The target is the MGS-like domain of PurH, a bifunctional purine biosynthesis protein, from Prochlorococcus marinus subsp. pastoris. The site combines one helical face with neighboring strands and loops, and the binder is a helical miniprotein of 63 residues.

Target sequence: MSPLALVSVSDKKNIIPFCTELVEKFNYKILSSGGTAKHLMEAKIPVIKVADFTNSPEILGGRVKTLHPKIHGGILAKRTDEEHKKDIEAYDLELIELVVVNLYPFKKTVEKGSKWEDAIENIDIGGPSMIRSAAKNHKDVSVLV

Starting binder: MSFTTRLIRIIILARRAGGQFDPETVDRILSYLFSELMTGEVDEDTVRFAERIYERYAEAANQ

Computed backbone of the complex, before any changes:
Amino acid sequence: MSPLALVSVSDKKNIIPFCTELVEKFNYKILSSGGTAKHLMEAKIPVIKVADFTNSPEILGGRVKTLHPKIHGGILAKRTDEEHKKDIEAYDLELIELVVVNLYPFKKTVEKGSKWEDAIENIDIGGPSMIRSAAKNHKDVSVLV
Amino acid sequence: MSFTTRLIRIIILARRAGGQFDPETVDRILSYLFSELMTGEVDEDTVRFAERIYERYAEAANQ
Repeated sequence: MSPLALVSVSDKKNIIPFCTELVEKFNYKILSSGGTAKHLMEAKIPVIKVADFTNSPEILGGRVKTLHPKIHGGILAKRTDEEHKKDIEAYDLELIELVVVNLYPFKKTVEKGSKWEDAIENIDIGGPSMIRSAAKNHKDVSVLV
Repeated sequence: MSFTTRLIRIIILARRAGGQFDPETVDRILSYLFSELMTGEVDEDTVRFAERIYERYAEAANQ
């Protein structure tokens, strides 16, 4: 089984060599969304889009894309726990072994003197939530911030 | 081997070592190395640090 990495980064320049090696040398599948997914695909890296992975579209202008049981279930499922194994099978969870998330640059947006409405829209929810889930399941999931 | 390849191997070895290391410390080390990679400026001290981490985690994973 190919290992699965979820990749969502705001600084996209140097992520390409990292993801290229994950796929080409280590047989990883890459799960990503939004601008990260677009950037990776433009570099010819195979990407599974989060919307296809979850069978759920991005909604509410992109506010909801990774807040989904298949994402957090794939991160939070303890691999050796017998009750979790039942849920993995019952709900067809695909396990995520690596979470690569670089926090959204909210501070830079605010420092540019953005309107209050723009500042609010740049509050990142998905990234911190995935980081917390990965940290909670640190025995089975690696997290890079 | 490149710094990128070494980092990915460290990630894999840390998981194979299976809790022999403090998980918070592992996450901090991996995130540090990753952040250095993302800046595009990985100095010699960081390369040497990654080499020591690789050796330590490889030894633990092979015990």

All structures and effects here are computed, and none comes from experiment. Each mutant is built on the best design so far, called the parent, and compared with it.

## Mutant 1: R9M, R15Q, E24L

On the binder's first helix, Arg9 lies against target Phe26 and Arg15 against target Asp140. Glu24, on the second helix, has no steady partner. Scored against the target, the mutant shows no real change in predicted affinity, so the parent stays.

Met9 keeps the Phe26 contact, Gln15 hydrogen-bonds to target Ser142 instead, and Leu24 remains unengaged. Neither arginine's charge seems essential.

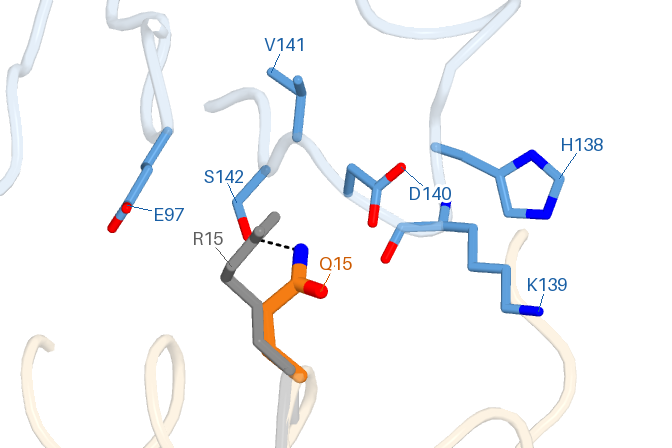
R15Q near target Asp140 and Ser142, with the old side chain in gray, the new one in orange and target residues in blue. These views use one predicted model apiece and draw its polar contacts as dashes; some don't hold up in repeat predictions, and the text doesn't count them.

## Mutant 2: R15Y, P23L, L37Q

Binder Arg15 touches target Asp140, while Pro23 and Leu37 on the second helix meet target His138 and Phe18. This binder is predicted to be a far weaker hit than the parent.

It has no reliable placement on the target. Putting polar glutamine against an aromatic ring could be costly, but so could either other mutation.

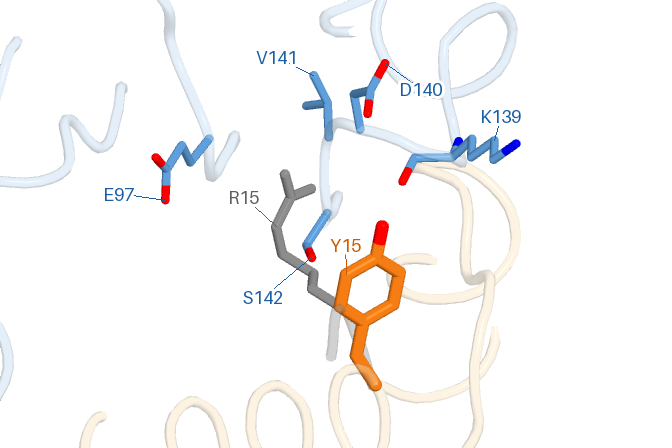
R15Y, overlaid on the parent's pose, near target Glu97, Asp140 and Ser142.

## Mutant 3: P23M

Here only binder Pro23, which rests on target His138, changes. With P23M, the binder is expected to bind less tightly.

Met23 still reaches His138, and binder Arg15 even gains hydrogen bonds to the backbone of target His138 and Lys139, so the contacts don't explain the loss. Proline's rigid ring may help set up the second helix.

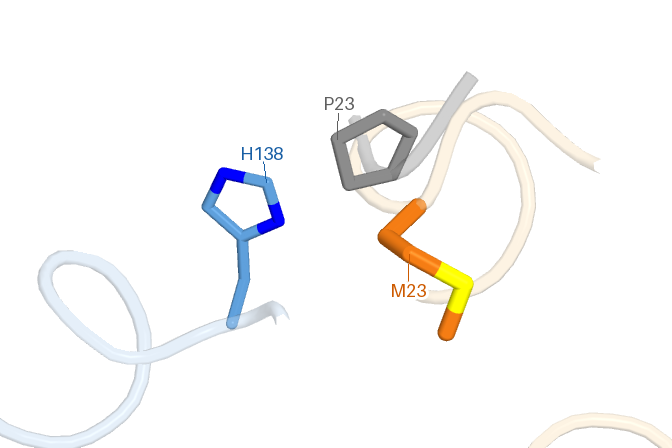
P23M beside target His138.

## Mutant 4: I8W

Binder Ile8, on the first helix, sits among target Phe18, Glu21, Leu22 and Phe26. The mutant shows a large loss in predicted affinity.

No convincing complex emerges. This single mutation suggests that the mostly hydrophobic hollow fits isoleucine closely and lacks room for an indole ring.

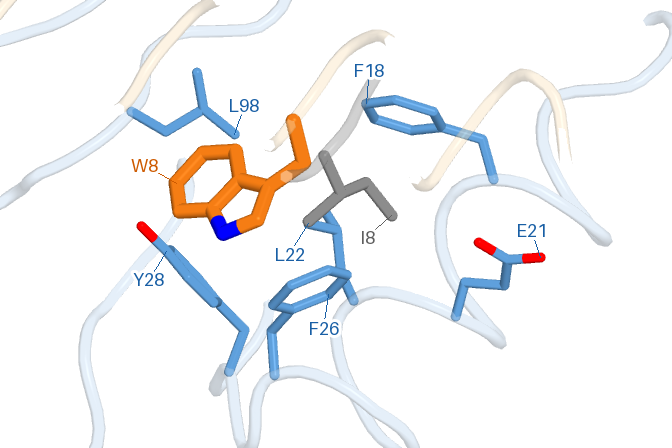
I8W among target Phe18, Glu21, Leu22 and Phe26.

## Mutant 5: I8Y, F34W, M38Q

Besides Ile8 in its hollow, this changes two residues on the second helix. Phe34 contacts target Ile15, Phe18, Val100 and Leu144, and Met38 contacts target Asn14 and Ile15. The binder comes out as a much weaker predicted hit than the parent.

Its position is uncertain. Tyr8 may crowd the hollow as tryptophan seems to, though the other mutations could contribute.

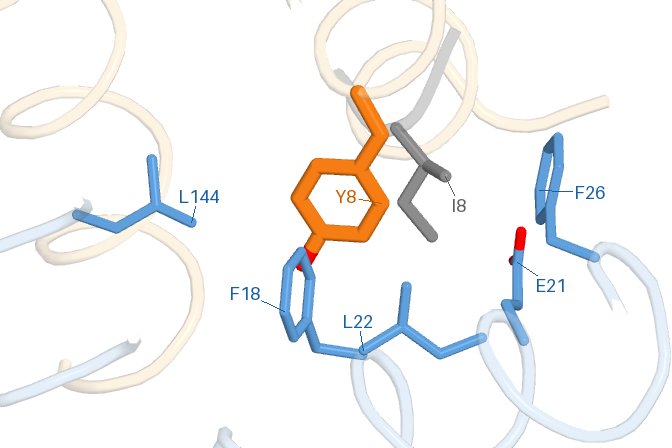
I8Y, superimposed on the parent's pose, near target Phe18, Leu22 and Phe26.

## Mutant 6: R9K, I11W, M38S

Binder Arg9 touches target Phe26, Ile11 leans on target Leu144 in a strand, and Met38 covers target Asn14 and Ile15. With these mutations, the binder is expected to bind far less tightly.

The model cannot settle on a pose. Trp11 may be too bulky or Ser38 too short, and this mutant can't distinguish the two.

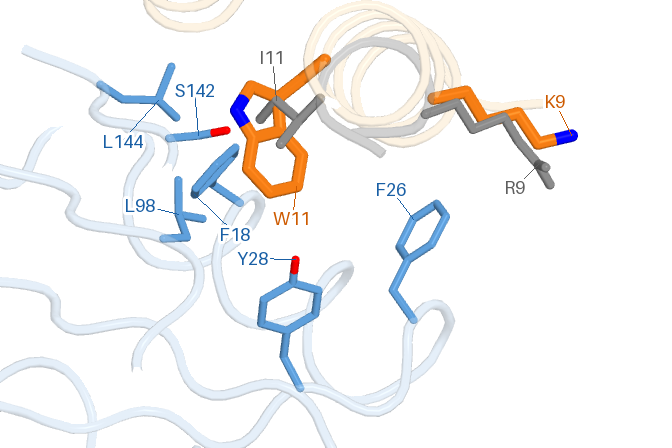
I11W and R9K near target Phe18, Phe26 and Leu144.

## Mutant 7: R15W, F34L, M38L

Binder Arg15 lies by target Asp140, Phe34 on the patch around target Val100, and Met38 by target Asn14 and Ile15. Predicted affinity drops sharply.

There is no dependable structure to inspect. Both leucines preserve hydrophobic character, so shape may matter at those positions, unless Trp15 is responsible.

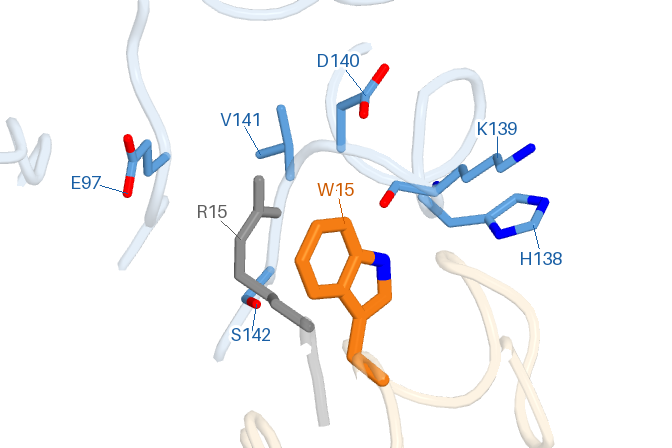
R15W, laid over the parent's pose, near target Glu97, Asp140 and Ser142.

## Mutant 8: L37Y

Binder Leu37 contacts only target Phe18. The binder with L37Y is predicted to be a comparable hit, and the parent is retained.

Tyr37 lies against target Asn14 and Phe18 and hydrogen-bonds with both, while binder Ile11 also reaches Phe18. However, binder Ser31 loses its hydrogen bond to the target Val145 backbone, and Phe34 leaves target Ile15. The gains and losses may cancel.

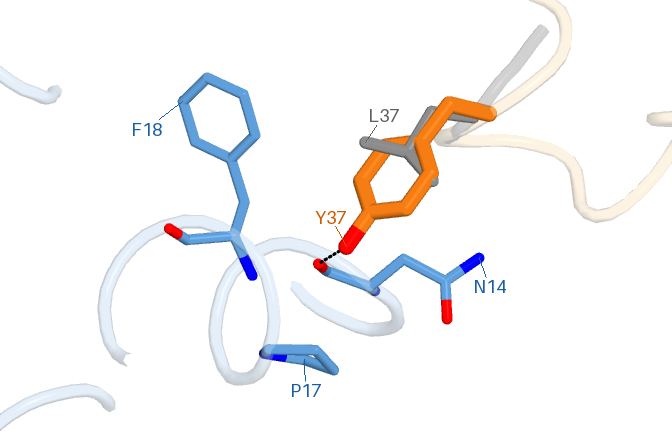
L37Y beside target Asn14, Pro17 and Phe18.

## Mutant 9: T5K, R15K, S31V

Binder Thr5 hydrogen-bonds to target Glu21 and Lys25 and touches Phe26. Arg15 meets target Asp140, and Ser31 bonds to the target Val145 backbone. The mutant is expected to bind much less tightly.

It finds no clear binding mode. Two hydrogen-bonding hydroxyls disappear, and Lys5 would put a positive charge near target Lys25. Either might hurt.

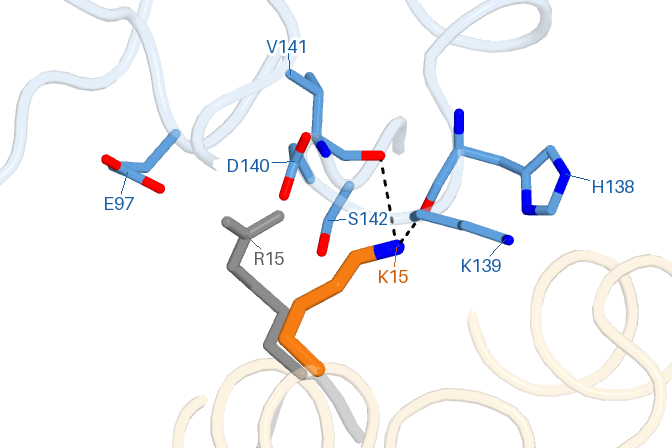
R15K near target Glu97, Asp140 and Ser142.

## Mutant 10: D27N

Binder Asp27, on the second helix, only grazes target His138 and Val143. Predicted affinity is essentially unchanged, and the mutation is not kept.

Asn27 brushes the same residues plus target Ser142. Charge probably matters little at such a marginal contact.

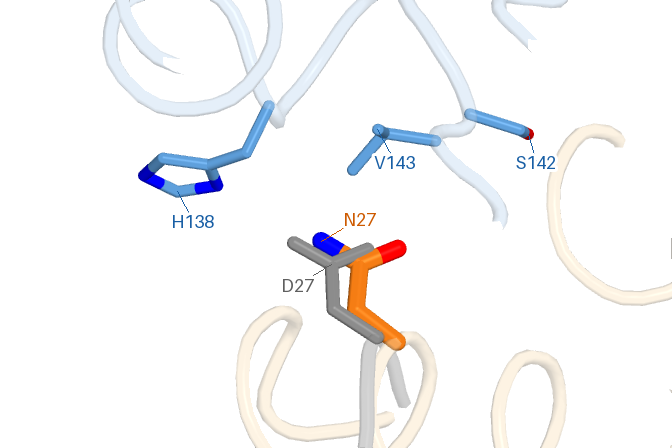
D27N near target His138, Ser142 and Val143.

## Mutant 11: E24L, S35R, L37Y

Binder Glu24 and Ser35, both on the second helix, make no lasting target contact, while Leu37 touches target Phe18. This binder is a stronger predicted hit and becomes the parent.

Arg35 hydrogen-bonds to the target Val145 backbone, Tyr37 engages target Asn14 and Phe18 as before, and Leu24 stays free. Binder Ile11 picks up target Phe18, and Met38 picks up target Lys13 but loses its backbone bond to Asn14. Binder Ser31 and Phe34 again release target Val145 and Ile15.

Since L37Y alone is neutral, long Arg35 may tip the balance by replacing Ser31's bond, although no mutant isolates it.

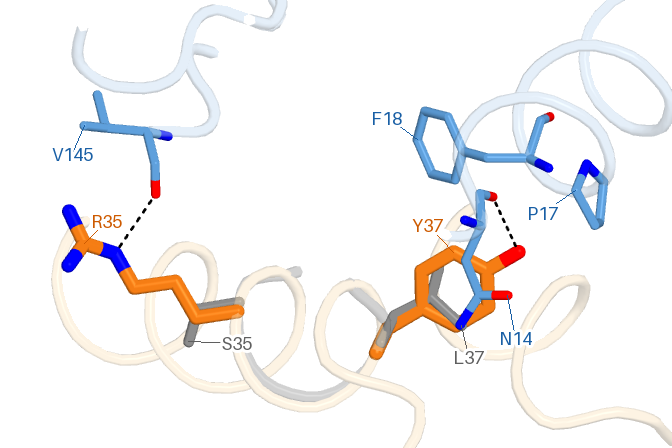
L37Y and S35R with target Asn14, Phe18 and Val145.

## Mutant 12: T4V

Binder Thr4, early in the first helix, sits against target Phe18 and Glu21. With T4V, the binder is expected to bind more tightly, and it is carried forward.

Val4 keeps both contacts. Binder Met38 regains its bond to target Asn14, while Ser2 loses a hydrogen bond to target Glu21 and Ile11 leaves Phe18. Valine has threonine's shape with a methyl for the hydroxyl, which likely suits the aromatic ring better.

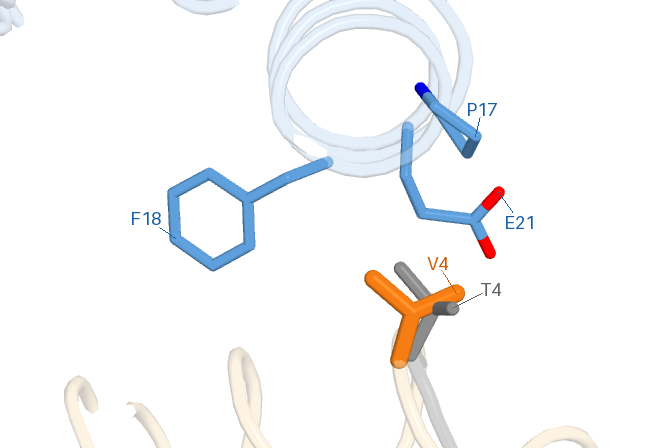
T4V beside target Pro17, Phe18 and Glu21.

## Mutant 13: G18P

Binder Gly18 lies in the loop after the first helix, without a steady target partner. The mutant shows a loss in predicted affinity.

Pro18 makes no contact either, but binder Arg15 trades the salt bridge it now has with target Glu97 for a bond to the Asp140 backbone. Proline may restrict a turn that needs glycine's freedom.

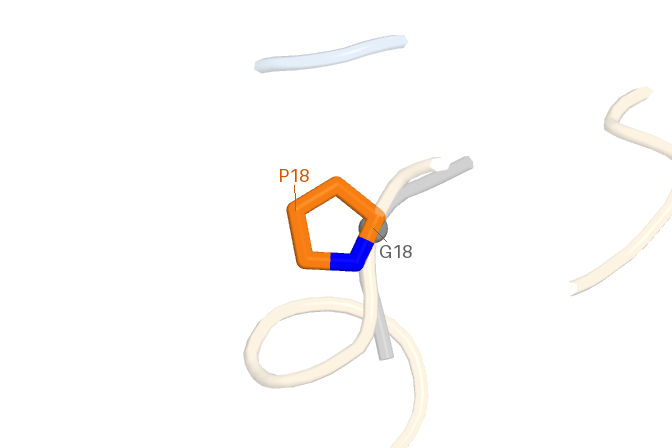
G18P, with no target residue close enough to draw.

## Mutant 14: I12M, M38F, T39N

Binder Ile12 rests on target Phe26, Met38 on target Lys13, Asn14 and Ile15, and Thr39 just skims Asn14. This binder is a far weaker predicted hit than the parent.

Met12 adds target Tyr28. Phe38 shifts toward target Val9 and Asp11, keeping Ile15 and the backbone bond to Asn14, while Asn39 disengages. Binder Arg15 and Arg35 gain contacts, but Leu7 loses target Phe18. The larger ring may pry the helices out of place, though the contacts give no clear cause.

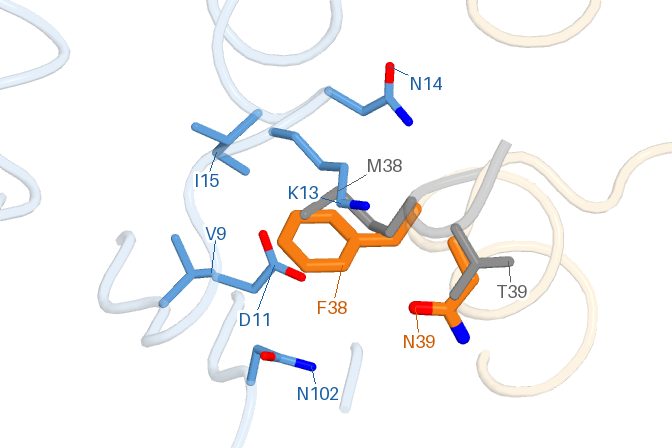
M38F and T39N near target Val9, Asp11, Asn14 and Ile15.

## Mutant 15: T5Y, R15H, M38F

Binder Thr5 bonds to target Glu21 and touches Phe26, Arg15 pairs with target Glu97 beside Asp140, and Met38 lies along target Lys13 to Ile15. The mutant is expected to bind far less tightly.

Its docking is unresolved. M38F recurs from the previous mutant, which makes it a suspect, but it is never tested alone.

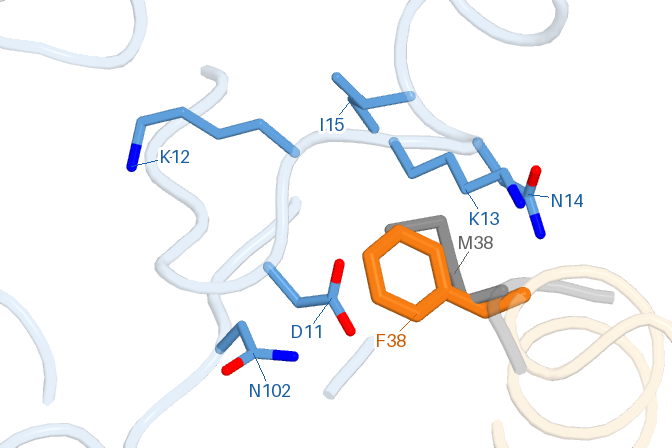
M38F near target Asp11, Lys13, Asn14 and Ile15.

## Mutant 16: I8L, L30M, Y37F

Binder Ile8 fills the hollow between target Phe18 and Phe26, Leu30 lightly touches target Leu144, and Tyr37 bonds with target Asn14 and Phe18. The predicted loss in affinity is large.

Conservative as the mutations look, no trustworthy pose remains. Leucine branches differently from isoleucine and phenylalanine lacks tyrosine's hydroxyl, so either could disturb a close fit.

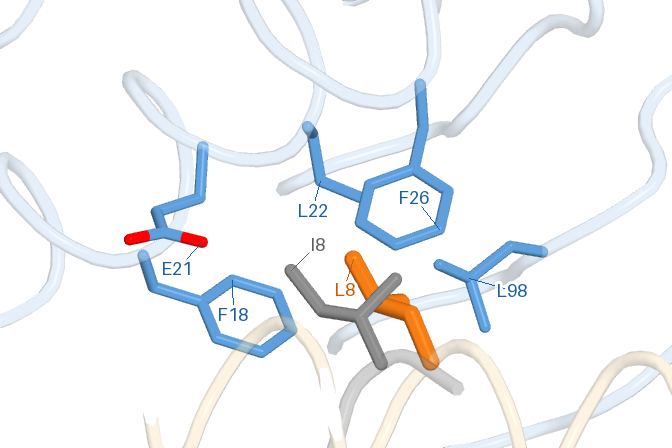
I8L among target Phe18, Glu21, Leu22 and Phe26.

## Mutant 17: S31M, F34N, M38R

Binder Ser31 hardly reaches target Val145, Phe34 covers target Phe18, Val100, Leu144 and Val145, and Met38 runs along target Lys13 to Ile15. This binder is predicted to be a much weaker hit.

The complex is poorly defined. Small, polar Asn34 would plausibly leave the hydrophobic patch exposed, and Arg38 would bring a positive charge near target Lys13.

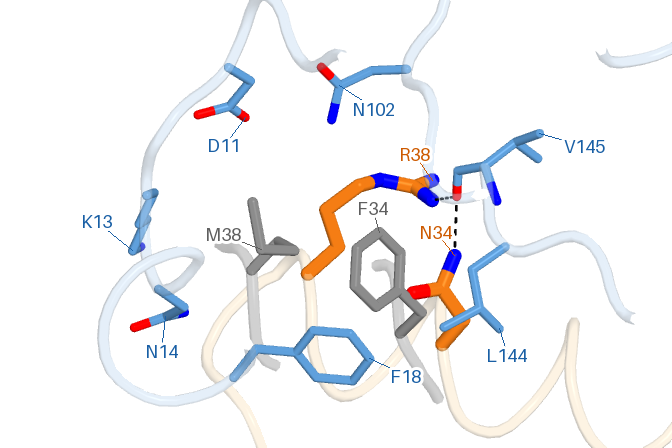
F34N and M38R near target Lys13, Asn14, Phe18 and Leu144.

## Mutant 18: R9M, I11V, R15Q

Binder Arg9 touches target Phe26, Ile11 touches target Leu144, and Arg15 meets target Glu97 and Asp140. With these mutations, the binder is expected to bind more tightly, making it the new parent.

Met9 and Val11 keep their partners. Gln15 gives up the salt bridge but stays against Asp140 and hydrogen-bonds to target Ser142, and binder Met38 adds target Asp11. R9M and R15Q were part of neutral mutant 1, so the smaller Val11 may ease the fit, but the different parent leaves that unproven.

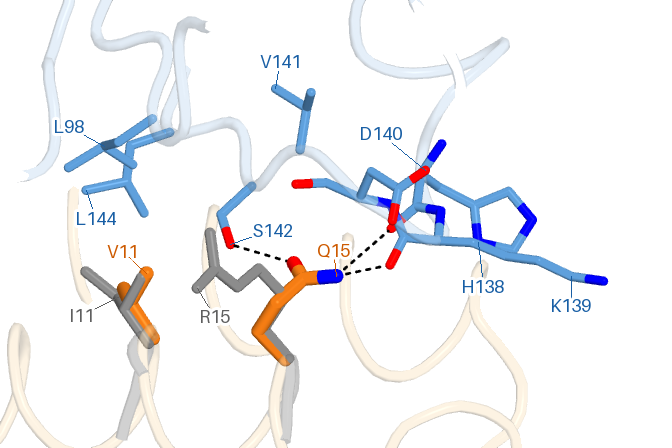
R15Q and I11V near target Asp140, Ser142 and Leu144.

## Mutant 19: R56K

Binder Arg56, on the third helix, has no regular contact with the target. Predicted affinity stays about the same, as does the parent.

Lys56 is equally uninvolved, as expected for a like-charged swap away from the interface.

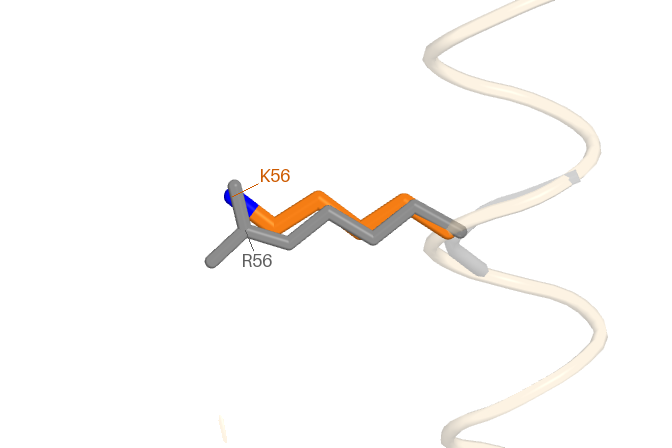
R56K, with no target residue near enough to show.

## What this target wants

The best design is mutant 18, carrying T4V, R9M, I11V, R15Q, E24L, S35R and L37Y. It has a confidently modelled interface and is predicted to bind far better than the start.

Final binder: MSFVTRLIMIVILAQRAGGQFDPLTVDRILSYLFREYMTGEVDEDTVRFAERIYERYAEAANQ

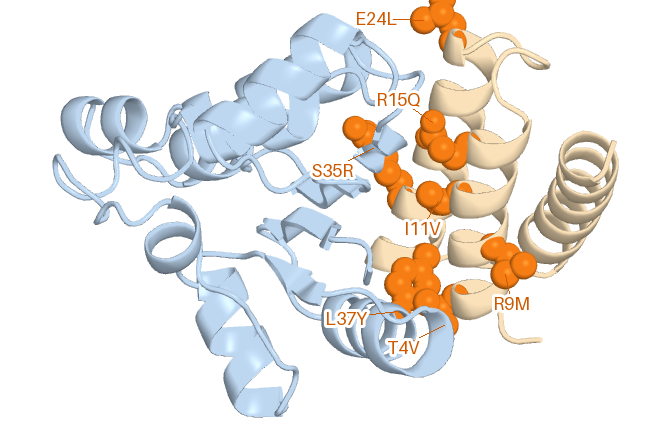
The final complex, with the target in pale blue, the binder in pale orange and side chains that differ from the start as orange spheres.

The predictions favor a closely fitted hydrophobic center. On the binder's first helix, Val4, Leu7 and Ile8 gather around target Phe18, while Ile8, Met9 and Ile12 cover target Phe26. Binder Val11, Leu30 and Phe34 meet target Leu144, with Phe34 also spanning Phe18, Val100 and Val145. The clearest single lessons are valine over threonine at position 4 and isoleucine over tryptophan at 8.

Around that center, the favored design uses hydrogen bonds: binder Thr5 to target Glu21, Gln15 to Ser142, Arg35 to the Val145 backbone, and Tyr37 and Met38 to Asn14.

The predictions argue against proline at binder position 18 and methionine at 23, where Gly18 and Pro23 probably hold the backbone in shape. They also discourage rings at 11 and 15 and any replacement of Phe34 or Met38, although those warnings rest only on combined mutations. Conservative swaps at peripheral positions 27 and 56 make little predicted difference.